# Shaping a minibinder against phosphopantetheine adenylyltransferase

The target is bacterial phosphopantetheine adenylyltransferase.

Target sequence: MHDIPDTSIIERQPPQPRVALYPGTFDPITNGHLDIIERGLQLFDRIIVTIAINIQKTPLFSLEERCAMIQECFKHSDRITVGYTEGLIVDYARQQNAEVIIRGLRAVSDFDYEFQLALMNRRLERSVETVFFMTGFRWIYISSSGIKNAARCQGKITGLVPKHVEQALQNKFI

Starting binder: SVKDEIRRRMLAFQRAAMNFAAEINEENKEAYERAAERLYEVRKDNPEDEESVKAAERFYEIVLKQADKAMQ

Backbone model:
Amino acid sequence: MHDIPDTSIIERQPPQPRVALYPGTFDPITNGHLDIIERGLQLFDRIIVTIAINIQKTPLFSLEERCAMIQECFKHSDRITVGYTEGLIVDYARQQNAEVIIRGLRAVSDFDYEFQLALMNRRLERSVETVFFMTGFRWIYISSSGIKNAARCQGKITGLVPKHVEQALQNKFI
Amino acid sequence: SVKDEIRRRMLAFQRAAMNFAAEINEENKEAYERAAERLYEVRKDNPEDEESVKAAERFYEIVLKQADKAMQ
């Protein structure tokens, strides 16, 4: 061992997993959401898709239904988990050791609003950053609300949501 | 504590914003605007620094403009 270099430089500790939180109502999950999640996995090792619970509002789909729909989208992945919270998104991110909150920006998004909200969240939890993805061009005008309204009026929703979500929407409005 | 109150008001704002986004109507608009006002007030009354108060005021102004636009 006398002339053998110290090998500590060669034995590197693996990088810590980069974990992001992707919050939303997901009532229901849409192909716009899937686009953001898939692009997020290019930057982060794990994404926690997090349902923000609004106790003052009855969603179209129950929490259990929304969790199941998201889980079906990612049933063959170990990099996506589904979470939920009734509390502040930044507090949940800290609890889950997520370094980043992902936000999607659509054509109707108010960037000044999102920027100021991100600054306020950072003052609450300085260890949590916000990252914005521009929604892909195919999805920039869709939302869960718009899709629900289209489904309620028997409008065409094919191609805007996963197939199992389309079926669930059709079943809700029979 | 002040930190606990800020967090409570931030959560109330988060919920009011979700309600207004889900159903655009005058009742939800007023609740959204009031939640933003209460969030501004706690920061104005308990300033950490000048920039935090300015940011809170700007956010409140943005909420008021956004709420009016959403009703159109």

Every structure and outcome here is a computed view of the interface, with nothing measured in a laboratory.

## Around the target's Ala52 and Lys57

Round 1. Does a binder with A22E and I62L hold the target more tightly than the starting design?

Prediction: No, modelled binding is essentially unchanged. The binder's Ala22 only grazes target Lys57, whereas Glu22 hydrogen-bonds to target Thr25 and forms a salt bridge with Lys148. Leu62 keeps isoleucine's contact with target Asp112 but loses Tyr113, which gains a hydrogen bond from binder Tyr32. Gains and losses may cancel, and the starting design remains the incumbent.

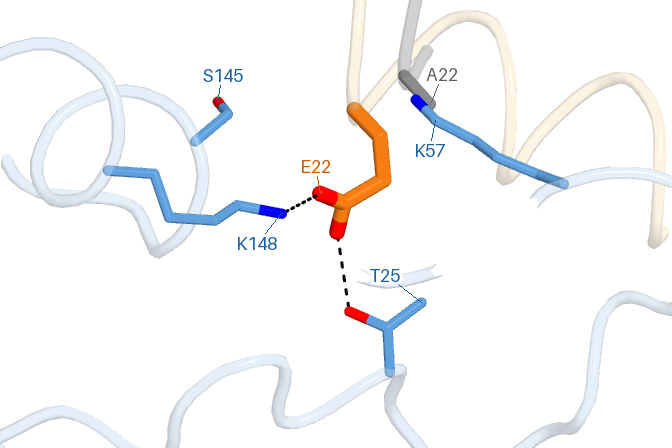
A22E, with the old side chain gray, the new one orange, and target Thr25, Lys57, Ser145 and Lys148 blue. Here and below, any dashes link polar atoms that lie close in one sampled model; only those that persist from model to model count as bonds in the text.

Round 2. Do M18Q and E41R favour binding or disfavour it?

Prediction: Neither, it seems. The binder's Met18 rests against target Ala52, which the more polar glutamine hardly reaches. Binder position 41 has no lasting target contact with either charge, while nearby Arg43 gains one with target Met120. The incumbent stays.

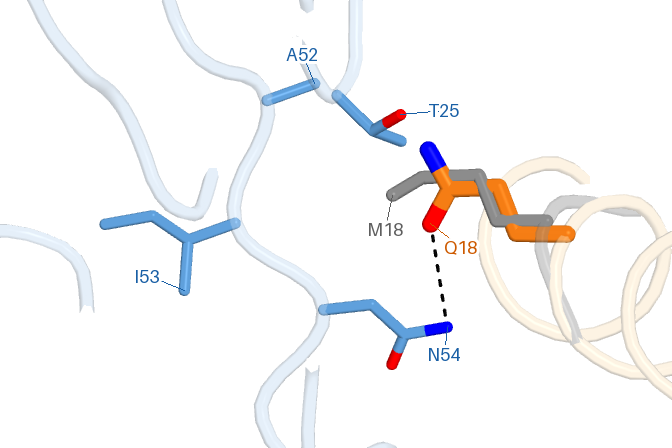
M18Q beside target Thr25, Ala52, Ile53 and Asn54.

Round 3. Do A22Y and D49W make the binder less effective?

Prediction: Yes, it is expected to bind less well. Binder Ala22 only skims the target, and Asp49, in a loop, has no steady partner there. The large aromatic replacements may be hard to accommodate, but the variant cannot be placed reliably, so contacts cannot confirm this. Neither change is kept.

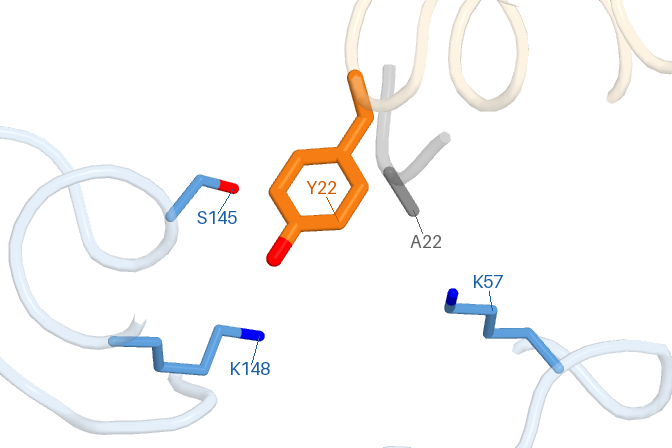
A22Y laid onto the earlier design's pose, near target Lys57, Ser145 and Lys148.

Round 4. Does pairing M18Q with S52Y give tighter binding than the incumbent's?

Prediction: No, computed binding is about the same. Binder Gln18 again loosens the contact with target Ala52, and binder Arg43 again meets target Met120. On the third helix, Tyr52 lies against target Arg123, which serine only brushed. The rearranged packing brings no net benefit, so the incumbent stands.

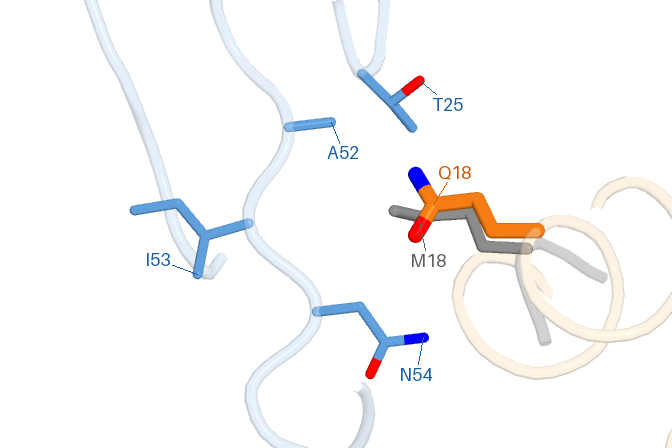
M18Q with target Ala52, Ile53 and Asn54.

## The target's Leu88 loop and Tyr113 helix

Round 5. Is binding favoured or disfavoured by L11N and E23Q?

Prediction: Strongly disfavoured. In the incumbent, Leu11 nestles against target Gly87 and Leu88, and Glu23 pairs with target Lys57. Asparagine puts a polar group at a hydrophobic contact, and glutamine removes the salt bridge's charge. Either could be responsible. The variant has no dependable pose and is dropped.

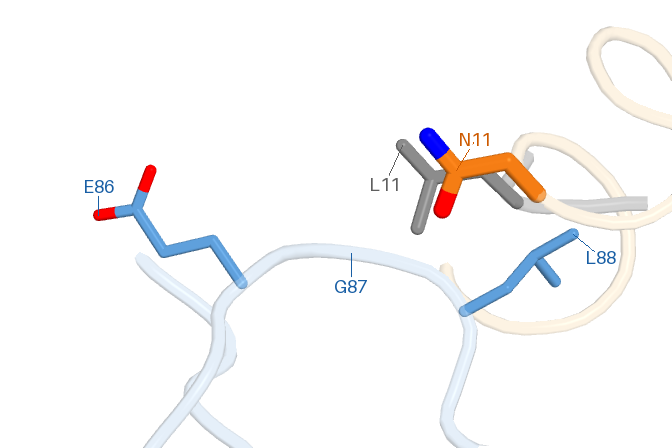
L11N beside target Glu86, Gly87 and Leu88.

Round 6. Do F13Y and L39F leave the binder less effective?

Prediction: Yes, far less effective in the model, with no settled placement on the target. Binder Phe13 ordinarily meets target Tyr113, and Leu39, on the second helix, meets target Met120. These contacts may have no room for an added hydroxyl or a bulkier ring, though the two effects cannot be separated. The incumbent stays.

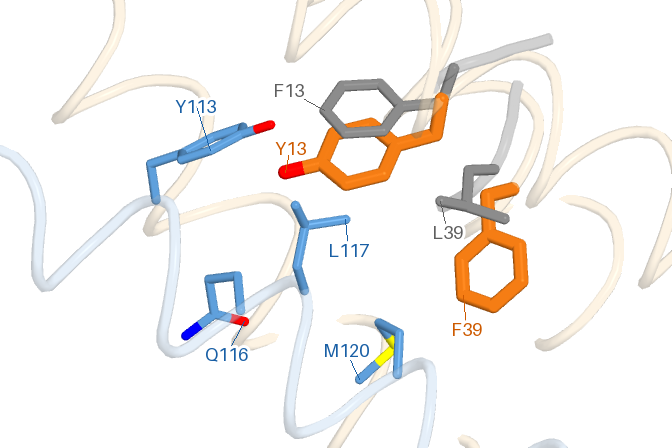
F13Y and L39F with target Tyr113, Gln116, Leu117 and Met120.

Round 7. Does the variant with F13V and Q66V bind more tightly than the incumbent?

Prediction: No, predicted binding is much weaker. The binder's Phe13 and Gln66 both lean on target Tyr113, from the first and third helices. Short, branched valines probably reach it poorly and are less suited to helices, but there is no trustworthy pose to check. Both are discarded. Each replacement of Phe13 has accompanied a large loss, suggesting a need for phenylalanine, although neither comes alone.

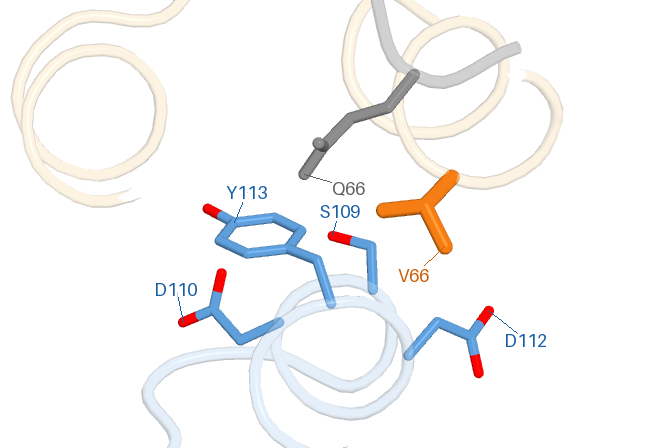
Q66V near target Ser109, Asp110, Asp112 and Tyr113.

Round 8. Do A21K and S52A work for binding or against it?

Prediction: For it, according to the model. Binder Ala21 has no stable target contact, and Lys21 just reaches target Tyr113. Ala52 settles against target Arg123, which serine scarcely met, while binder Met10 loses target Met120. Alanine may help by steadying its helix, since Tyr52 also met Arg123 without an overall gain, but neither change is isolated. Both enter the new incumbent.

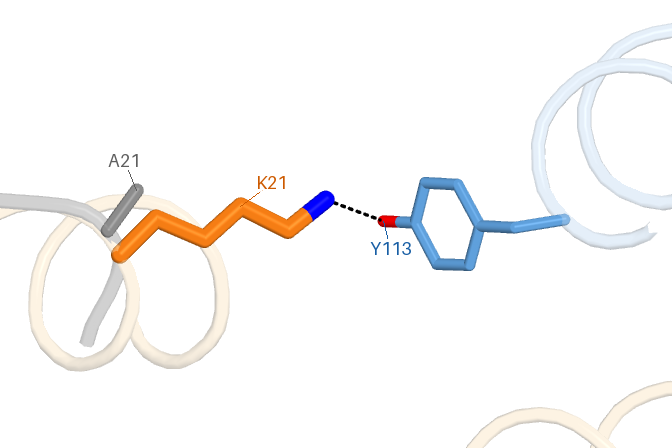
A21K beside target Tyr113.

## Along the binder's first helix

Round 9. Do R7V and R15F render the binder less effective?

Prediction: Yes, expected binding falls sharply. Binder Arg7 forms salt bridges with target Asp91 and Glu125, lies against Leu88 and Leu124, and hydrogen-bonds to the Leu124 backbone. Binder Arg15 touches target Ile55 and bonds to the Glu86 backbone. Nonpolar side chains cannot supply those polar interactions, a likely reason for the loss. No convincing pose emerges, and the incumbent holds.

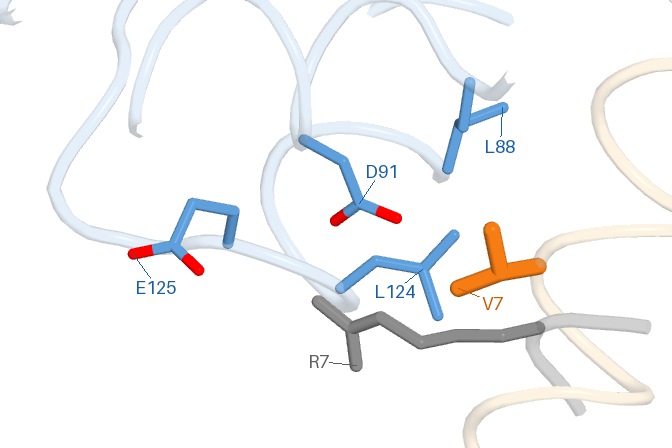
R7V among target Leu88, Asp91, Leu124 and Glu125.

Round 10. Is binding tighter with K21Y and A22E?

Prediction: No, it is computed to be weaker. Binder Tyr21 gives up lysine's light touch on target Tyr113. Glu22 makes hydrogen bonds to target Thr25 and Ser145 that alanine lacked, and binder Arg15 and Gln66 gain packing. However, binder Arg7 and Met18 lose packing against target Leu124 and Asn54 respectively, and binder Asn19 loses its bond to target Gln56. The first helix may be seated less well. Neither change is kept.

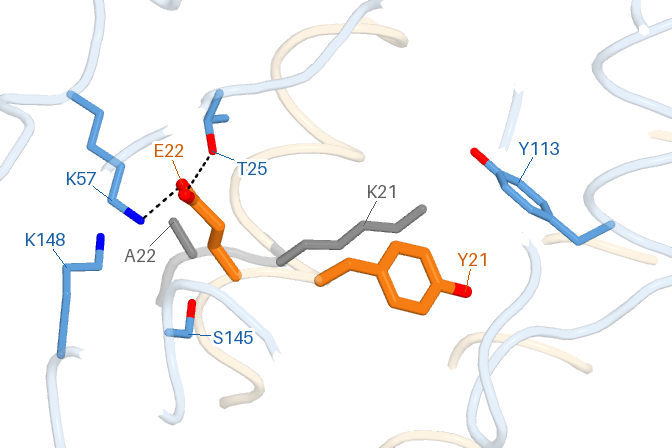
A22E and K21Y with target Thr25, Lys57, Tyr113, Ser145 and Lys148.

## The target's Gln116 to Leu124 stretch and the interface edges

Round 11. Do F59L and Q66H favour binding or disfavour it?

Prediction: They favour it in the model, and both join the incumbent. Binder Leu59 retains phenylalanine's contacts with target Tyr113, Gln116 and Met120, but cedes Leu117 to binder Phe13. His66 sits more loosely by target Tyr113 than glutamine did. Binder Met10 regains target Met120, and binder Arg43 no longer crowds the like-charged target Arg123, though some other contacts lapse. The smaller leucine may let its neighbours settle, but the gain belongs to the pair.

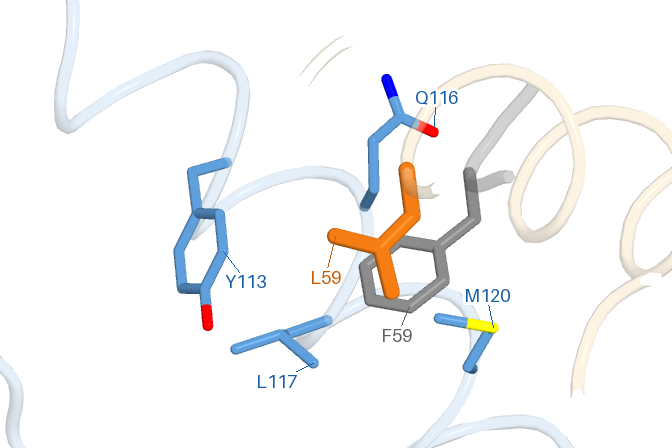
F59L against target Tyr113, Gln116, Leu117 and Met120.

Round 12. Is the binder less effective with R15N and R43F?

Prediction: No, it is predicted to be more effective, and becomes the incumbent. Binder Asn15 keeps the packing and backbone hydrogen bond with target Asn54, giving up arginine's bond to Glu86. Binder Arg43 hovered by target Arg123 and Leu124, whereas Phe43 rests on Met120. Trading a positive charge near another for hydrophobic packing plausibly helps. Since Arg15 can be replaced here, suspicion for round 9 shifts toward R7V, without clearing R15F.

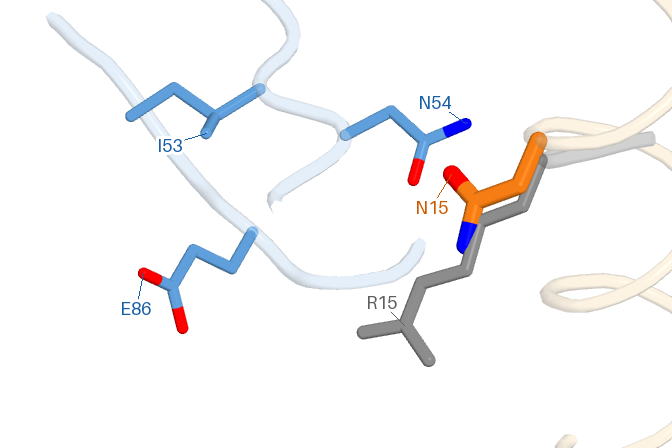
R15N beside target Ile53, Asn54 and Glu86.

Round 13. Do N28E and A55S tighten the binder's hold?

Prediction: No, modelled binding weakens. Binder position 28 only skirts target Lys57 with either residue. Ser55 exchanges alanine's packing against target Leu119 for a hydrogen bond to Gln116. Meanwhile, binder Arg7 and Glu23 lose their salt bridges to target Glu125 and Lys57 respectively. The new bond apparently does not repay these losses, and the incumbent stays.

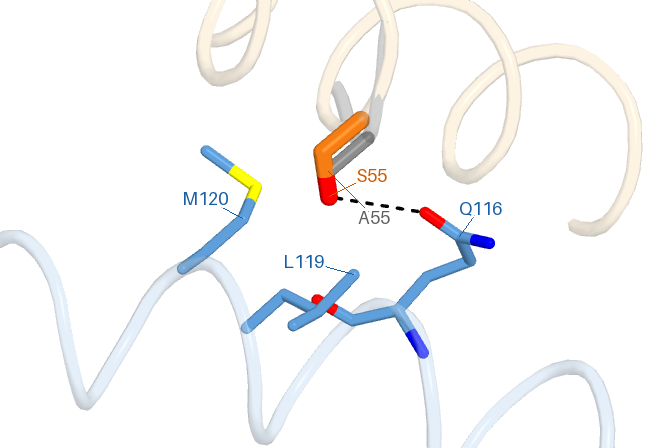
A55S near target Gln116, Leu119 and Met120.

Round 14. Do A17K and K21A help binding or hinder it?

Prediction: Neither, as far as the model shows. Before and after, binder position 17 lightly touches target Tyr113, and position 21 target Ser145. Binder Phe13 loses target Leu117. The result hints that Lys21 is dispensable, unless Lys17 substitutes for it. The incumbent is unchanged.

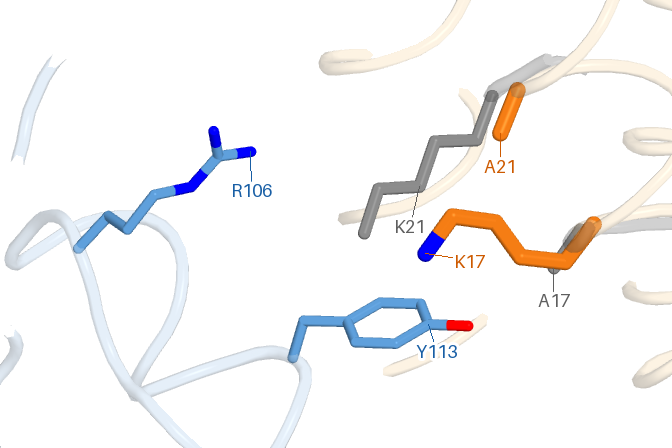
K21A and A17K with target Arg106 and Tyr113.

Round 15. Do I6M and H66Q reduce the binder's effectiveness?

Prediction: No, they are expected to increase it, and both are kept. Binder Met6 lies against target Leu124, which isoleucine hardly reached, perhaps because methionine is longer and more flexible. His66 had come to rest on target Ser109, while the restored Gln66 only brushes Ser109 and Tyr113. Binder Ala55 gains target Gln116. The pair improves the prediction even though binder Leu11 loses target Leu88 and binder Lys3 approaches the positive target Arg123.

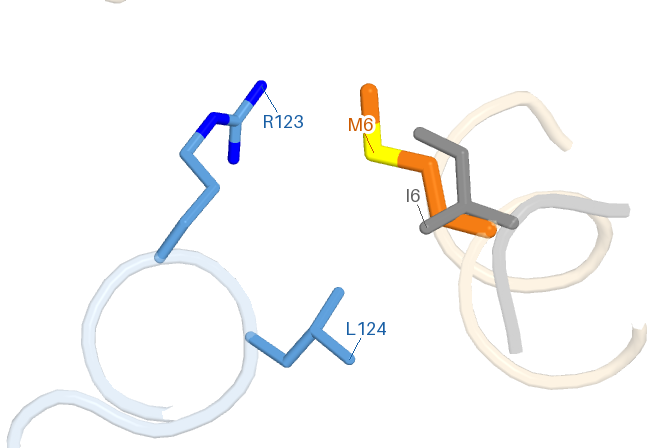
I6M beside target Arg123 and Leu124.

## The whole interface

The best design is the round 15 incumbent, carrying I6M, R15N, A21K, R43F, S52A and F59L. It is predicted to bind far better than the start, with a confidently modelled interface.

Final binder: SVKDEMRRRMLAFQNAAMNFKAEINEENKEAYERAAERLYEVFKDNPEDEEAVKAAERLYEIVLKQADKAMQ

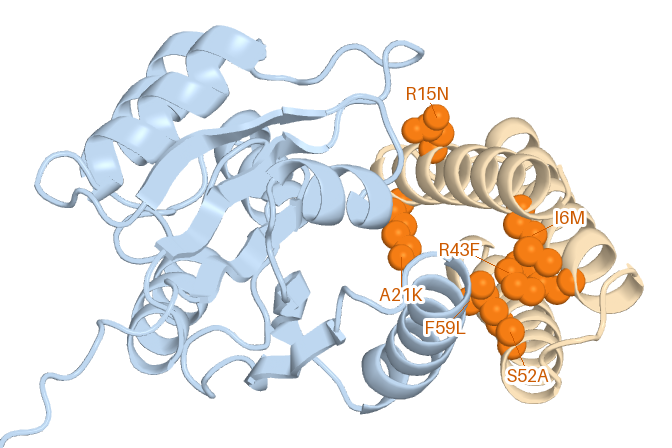
The final complex, with the target pale blue, the binder pale orange, and side chains that differ from the start as orange spheres.

What does this target want? The predictions favour a hydrophobic centre: binder Met6, Met10, Phe13, Leu39, Phe43, Leu59 and Ile62 covering target Tyr113, Leu117, Met120 and Leu124. Small alanines at binder positions 52 and 55 appear to suit the packing against target Arg123 and Leu119, while binder Leu11 covers target Gly87.

Around that centre, the favoured design keeps matched polar groups. Binder Arg7 bridges target Asp91 and Glu125, and binder Gln14 bonds to the backbone of target Gly87 and Ile89. Binder Asn15 and Asn19 hold target Asn54. Salt bridges join binder Glu23 to target Lys57, binder Glu48 and Asp49 to target Arg123, and binder Arg58 to target Asp112.

Because the changes come in pairs, warnings about single positions are inferences. The predictions argue most strongly against removing the binder's Arg7, making Leu11 polar, replacing Phe13 or enlarging Leu39. They also discourage pursuing new hydrogen bonds, as at binder positions 22 and 55, when established packing and salt bridges are lost in exchange.